The target is the 4-fold beta flower protein from Actinomycetes: MVETTLYNKNGTPQAYIASDGETIYTWDGQAVAYISDGRVFGWNGCHLGWWQDGIVYDGSGSRVGFIGQRCPVVRSISPIKSIKSIRSIKSIRSVPSVRPVLSLGSSQLDLREFLIAGA

The starting binder is a nanobody, numbered sequentially along its chain: DVQLVESGGGVVQPGGSLRLSCVASGYDFSFLLMGWYRQAPGKEREKVAHITTNGFTDYADSAKGRFTISRDESKNTVYLQMNSLRPEDTAAYYCRAILIRSARVYWGQGTLVTVSS

All structures and binding effects described here are computational predictions rather than measurements.

The first mutant, R101G, is predicted to impair binding severely. In the starting design, our baseline, Arg101 of CDR3 lies against the target's Cys46 and hydrogen-bonds to Ser97 and the backbone of Val95. Glycine has no side chain to do either job, which may be why the mutant cannot be placed reliably on the target.

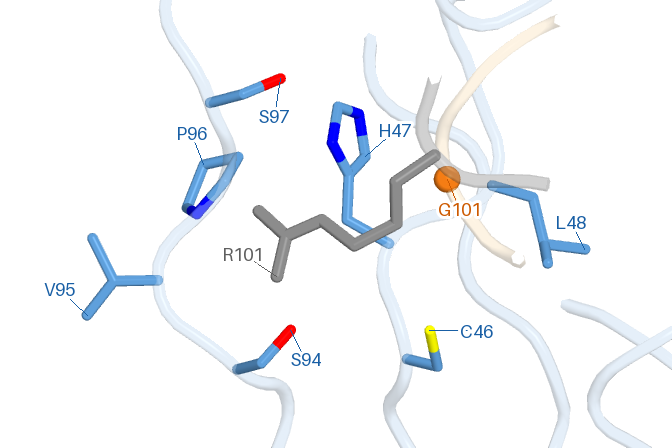
R101G near the target's Cys46, Val95 and Ser97, with the old side chain gray, the new one orange and target residues blue. These views use one predicted model apiece and draw its polar contacts as dashes; the text follows the consensus of the predictions, so the two can differ.

Combining F56Y with A103W is predicted to be deleterious. Phe56 in CDR2 rests on the target's Gln30, Ile116 and Ala119, while Ala103 in CDR3 touches the target's Asp58. Both swaps add bulk, but the resulting pose is uncertain and neither can be singled out.

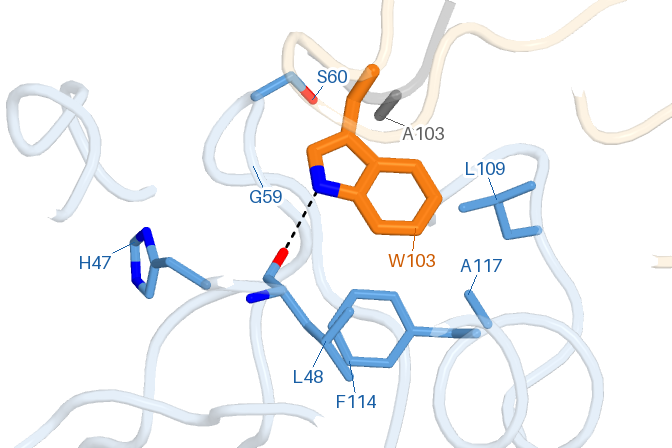
A103W beside the target's Leu48, Gly59 and Leu109.

With R101N, the nanobody is expected to be a weaker binder. Asparagine can form hydrogen bonds, but it is uncharged and probably too short to reach the target's Val95 and Ser97 as arginine does. No dependable pose emerges to check this.

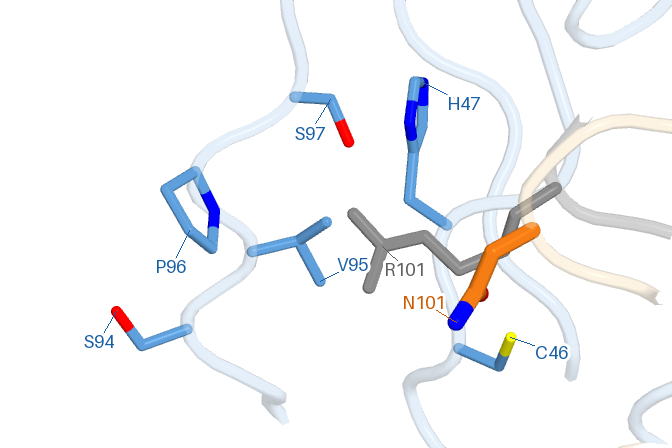
R101N with the target's Cys46, Val95 and Ser97.

R101F makes the modelled interface deteriorate sharply, again leaving the binding mode unresolved. Phenylalanine offers bulk but cannot donate side-chain hydrogen bonds, so size alone seems insufficient to replace arginine.

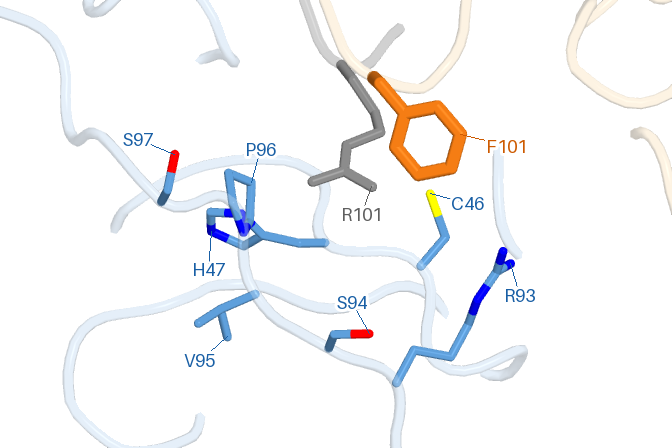
R101F near the target's Cys46 and the stretch from Arg93 to Ser97.

The CDR3 swap I98V is predicted to improve binding greatly, and it becomes the baseline. Valine keeps isoleucine's contact with the target's Leu109 while shedding a carbon. Nearby, the binder's Arg96 gains a hydrogen bond to the backbone of Gln108 and its Arg101 gains one to Ser94, although Asn54 in CDR2 loses its bond to the target's Ala119 backbone. The smaller side chain may let CDR3 settle more closely.

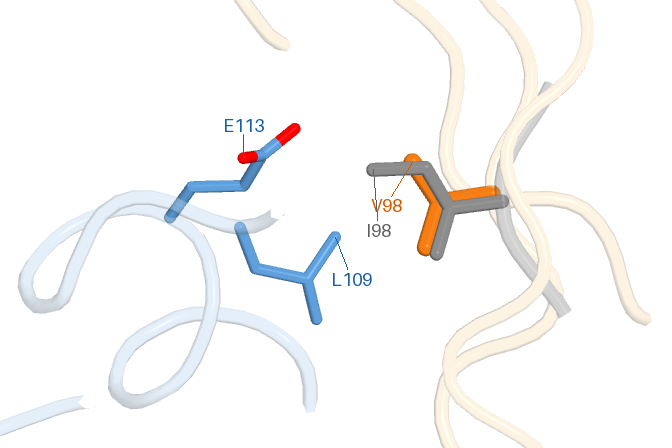
I98V beside the target's Leu109 and Glu113.

Together, F56L and I100Q are predicted to be strongly deleterious. In the baseline, Phe56 covers the target's Ile116 and Ala119, and Ile100 in CDR3 lies against Phe114 and Ala117. Shrinking one hydrophobic group and making the other polar could weaken both patches, but the pose is unreliable and the effects cannot be separated.

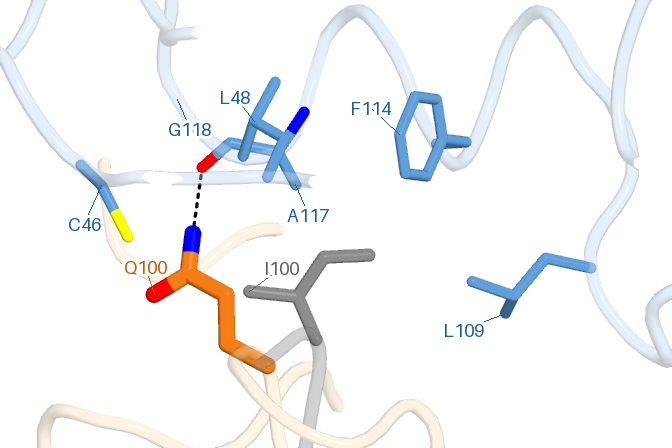
I100Q among the target's Leu48, Phe114 and Ala117.

R101S is expected to give a weaker binder. Arginine meets the target's Cys46 and hydrogen-bonds to Ser94, Ser97 and the Val95 backbone, whereas serine only grazes Gly59. Like the earlier swaps here, this suggests that the position needs both length and polar groups.

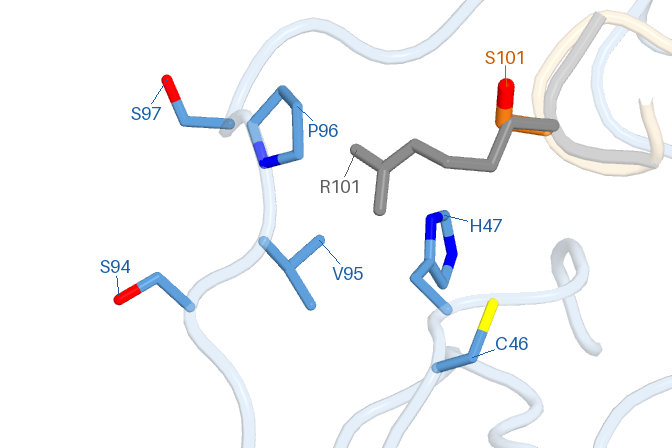
R101S facing the target's Cys46, Ser94, Val95 and Ser97.

For I100R, the modelled interface deteriorates markedly and no trustworthy pose remains. A long, charged side chain is presumably a poor substitute for isoleucine against the target's nonpolar Phe114 and Ala117. The earlier glutamine mutant is consistent with this, though it carries another swap.

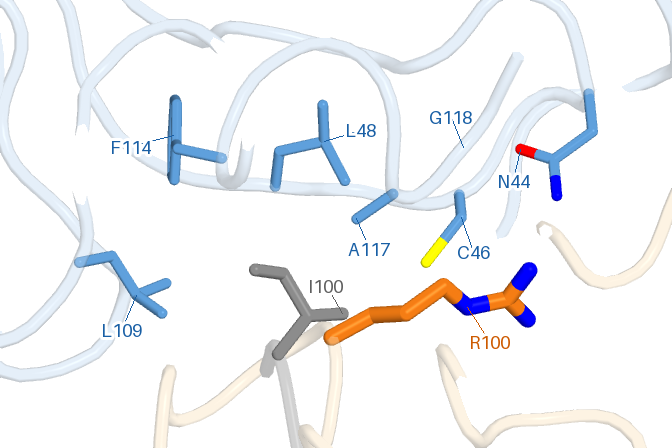
I100R near the target's Leu48, Phe114 and Ala117.

V98Y is predicted to impair binding substantially. Tyrosine still touches the target's Leu109, but the bonds from Arg96 to the target's Gln108 and from Arg101 to its Ser94 disappear, as does Ile100's contact with Phe114. The Asn54 bond returns and Ala103 meets the target's Gly59, apparently without compensating. Since valine outperforms both isoleucine and tyrosine, space here is probably tight.

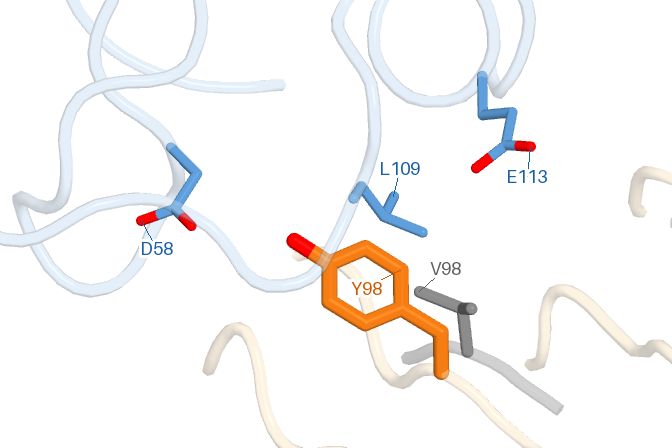
V98Y with the target's Asp58, Leu109 and Glu113.

The modelled interface improves when H50F is paired with V105G, and both swaps enter the baseline. In CDR2, Phe50 keeps histidine's contact with the target's Glu113 and adds Ile116. In CDR3, Gly105 trades valine's packing against Gln108 for a backbone hydrogen bond to it. The binder's Arg104 also bonds to Gln108, and its framework Tyr37 to Glu113, while Arg101 loses its hydrogen bonds. This mutant alone cannot tell us which swap matters.

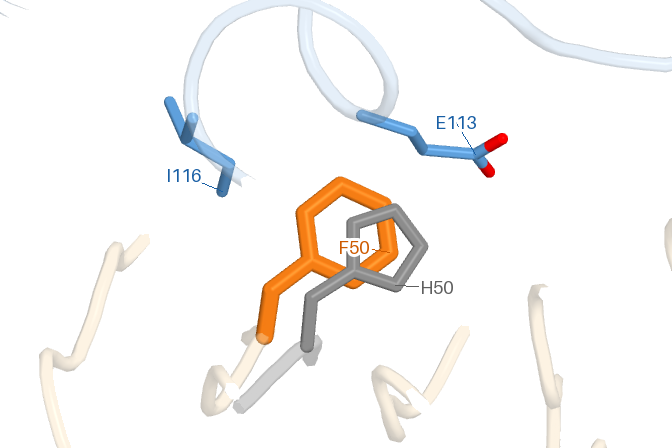
H50F next to the target's Glu113 and Ile116.

L32N, in CDR1, is predicted to be beneficial and is carried forward too. Leucine makes no persistent target contact, whereas asparagine sits against Ala117. The binder's Leu33 now reaches Ile116, and its Thr52 hydrogen-bonds to the Ala119 backbone. Phe50 shifts from the target's Ile116 to Arg112, and the Arg104 bond is lost. A compact polar residue may help CDR1 and CDR2 seat against the target's C-terminal end.

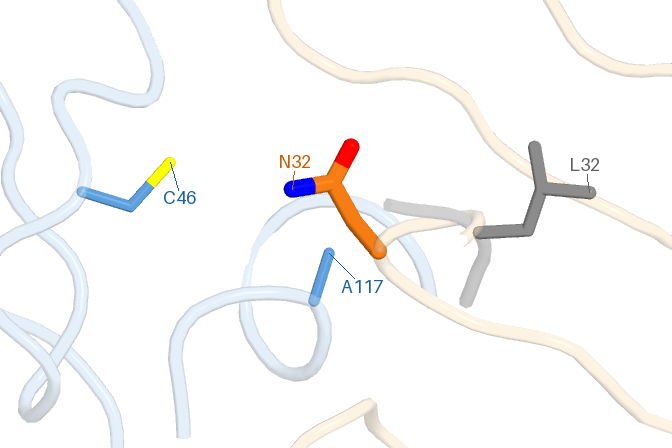
L32N near the target's Cys46 and Ala117, with the old binder laid onto the new pose.

The N32W mutant is expected to bind more weakly than this baseline. Tryptophan, like leucine, finds no lasting partner, and the binder's Thr52 loses both its Ile116 contact and its bond to the Ala119 backbone. Larger hydrophobic side chains seem to fit less well beside the target's Ala117.

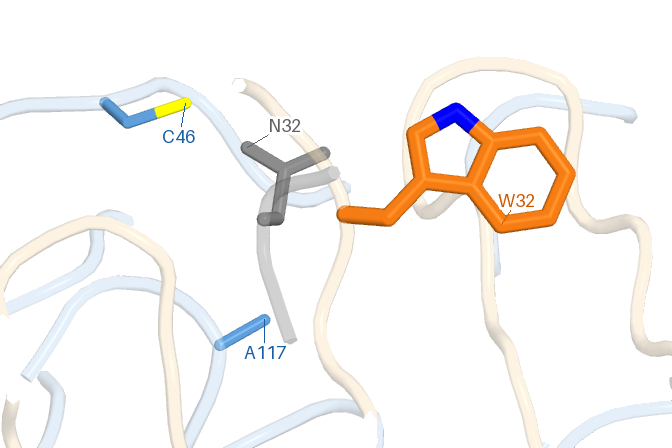
N32W near the target's Cys46 and Ala117.

L33W with G105S is predicted to be highly deleterious. Leu33 in CDR1 spans the target's Glu113, Ile116 and Ala117. Tryptophan adds a hydrogen bond to the Glu113 backbone but gives up Ile116, and the binder's Thr52 comes away from Ile116 and Ala117. Meanwhile, Ser105 merely brushes the target's Gln108, without glycine's backbone bond. Crowding at either site could be responsible.

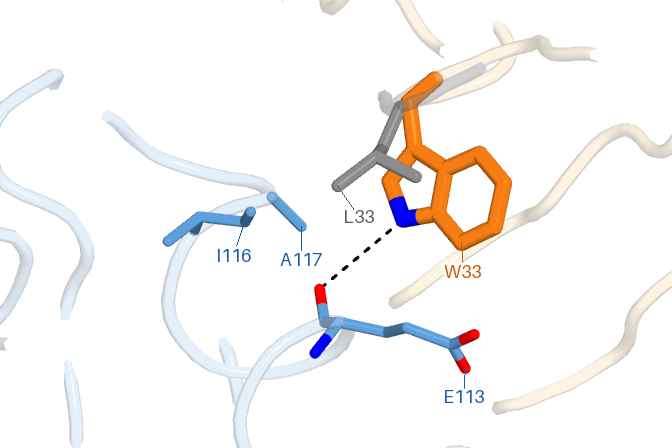
L33W against the target's Glu113, Ile116 and Ala117.

F50S is predicted to be neutral, so the baseline keeps Phe50. Serine gives up the ring's contacts with the target's Arg112 and Glu113 and only skims Ile116. The binder's Tyr37 loses its bond to Glu113, and Thr52 and Phe56 leave Ile116. The contacts do not explain why this costs so little, but the ring appears dispensable.

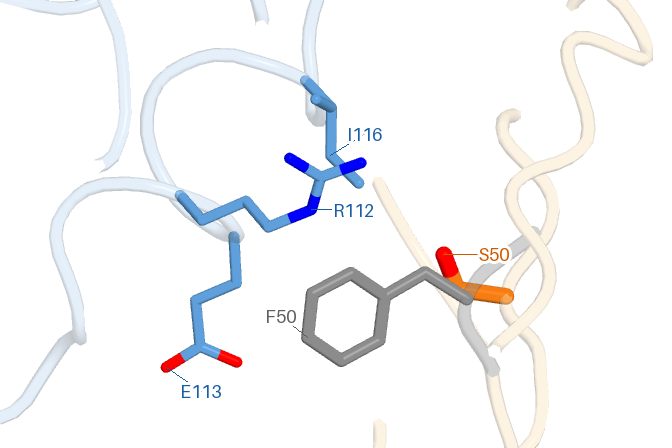
F50S beside the target's Arg112, Glu113 and Ile116.

With A103V, the modelled interface is essentially unchanged in quality, and alanine stays. Valine extends the contact from the target's Asp58 to Gly59 and Leu109, and Arg101 regains bonds to the target's Ser94 and Val95, while the binder's Val98 leaves Glu113. There seems to be room for a slightly larger residue, but little reward.

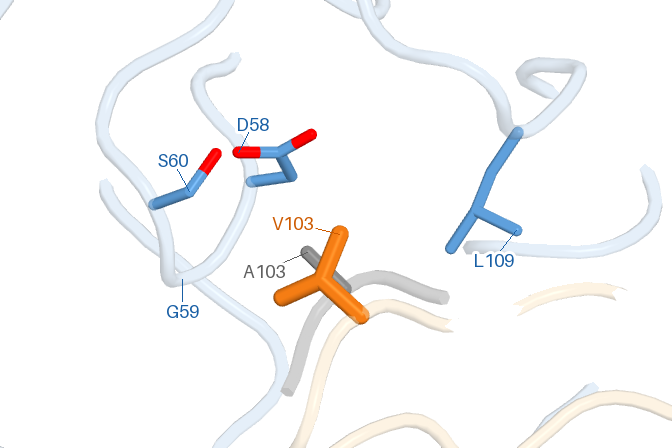
A103V with the target's Asp58, Gly59, Ser60 and Leu109.

Reverting with G105V is predicted to impair binding. Valine touches the target's Gln108 and Leu109, but the backbone bond to Gln108 goes, along with Tyr37's bond to the target's Glu113. Glycine probably allows a closer main-chain approach. Taken with the neutral F50S, this points to V105G as the likelier source of the earlier pair's gain.

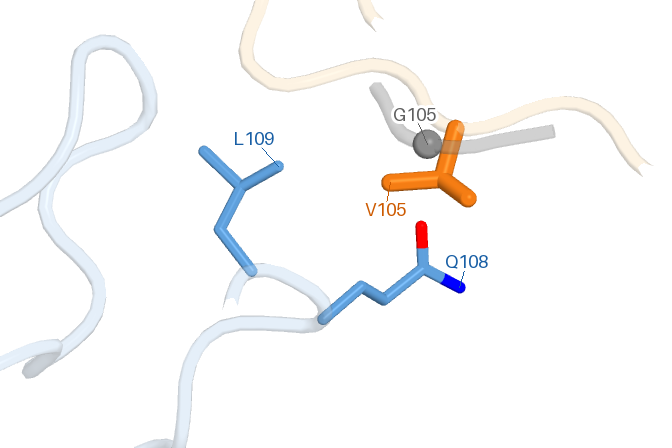
G105V next to the target's Gln108 and Leu109.

N32G combined with D58P is expected to yield a much weaker binder. Gly32 keeps only a faint contact with the target's Ala117. The binder's Asp58, in CDR2, forms a salt bridge with the target's Arg112 and touches Ile116, despite lying near the like-charged Asp28. Proline removes that repulsion but also the bridge, and scarcely meets Arg112 or Ile116. The lost bridge or a distorted backbone are plausible causes, though the glycine may contribute.

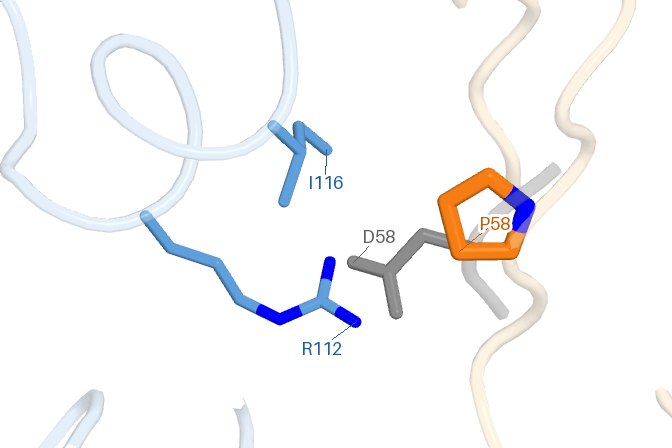
D58P near the target's Arg112 and Ile116.

The best design overall carries L32N, H50F, I98V and V105G. It has a confidently modelled interface and is predicted to bind far better than the starting nanobody.

Its sequence is: DVQLVESGGGVVQPGGSLRLSCVASGYDFSFNLMGWYRQAPGKEREKVAFITTNGFTDYADSAKGRFTISRDESKNTVYLQMNSLRPEDTAAYYCRAVLIRSARGYWGQGTLVTVSS

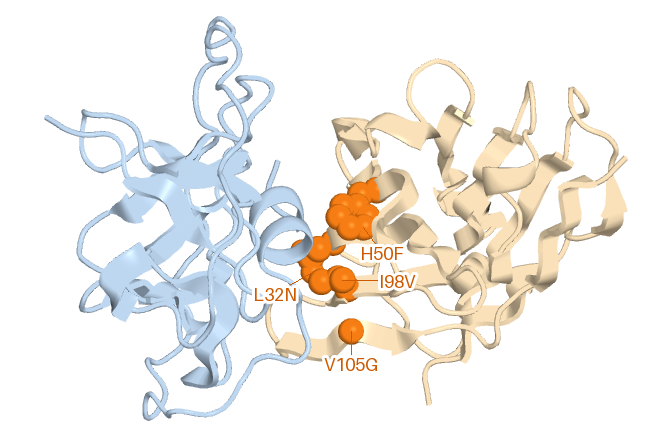
The whole final complex, with the target pale blue, the binder pale orange and side chains that differ from the start as orange spheres.

The predictions favor a binder that fits closely along the target's C-terminal stretch from Gln108 to Ala119. The binder's Leu33, Thr52, Phe56 and Ile100 cover the nonpolar surface of Phe114, Ile116, Ala117 and Ala119, while its Asp58 pairs with the target's Arg112, and its Arg96 and Tyr37 engage Glu113. Of these, only Ile100 is tested alone, so the case for the others rests on contacts and combined swaps.

On the binder, the predictions prefer a small hydrophobic valine at 98, a nonpolar residue at 100, a long polar arginine at 101, a compact asparagine at 32, and glycine at 105 for a backbone bond to the target's Gln108. Position 50 tolerates phenylalanine or serine, and 103 alanine or valine. They argue against large aromatics at 32 and 98, a positive charge at 100, short or nonpolar residues at 101, and a side chain at 105. Here, trimming a side chain so that its neighbors can settle tends to do more for predicted binding than adding bulk.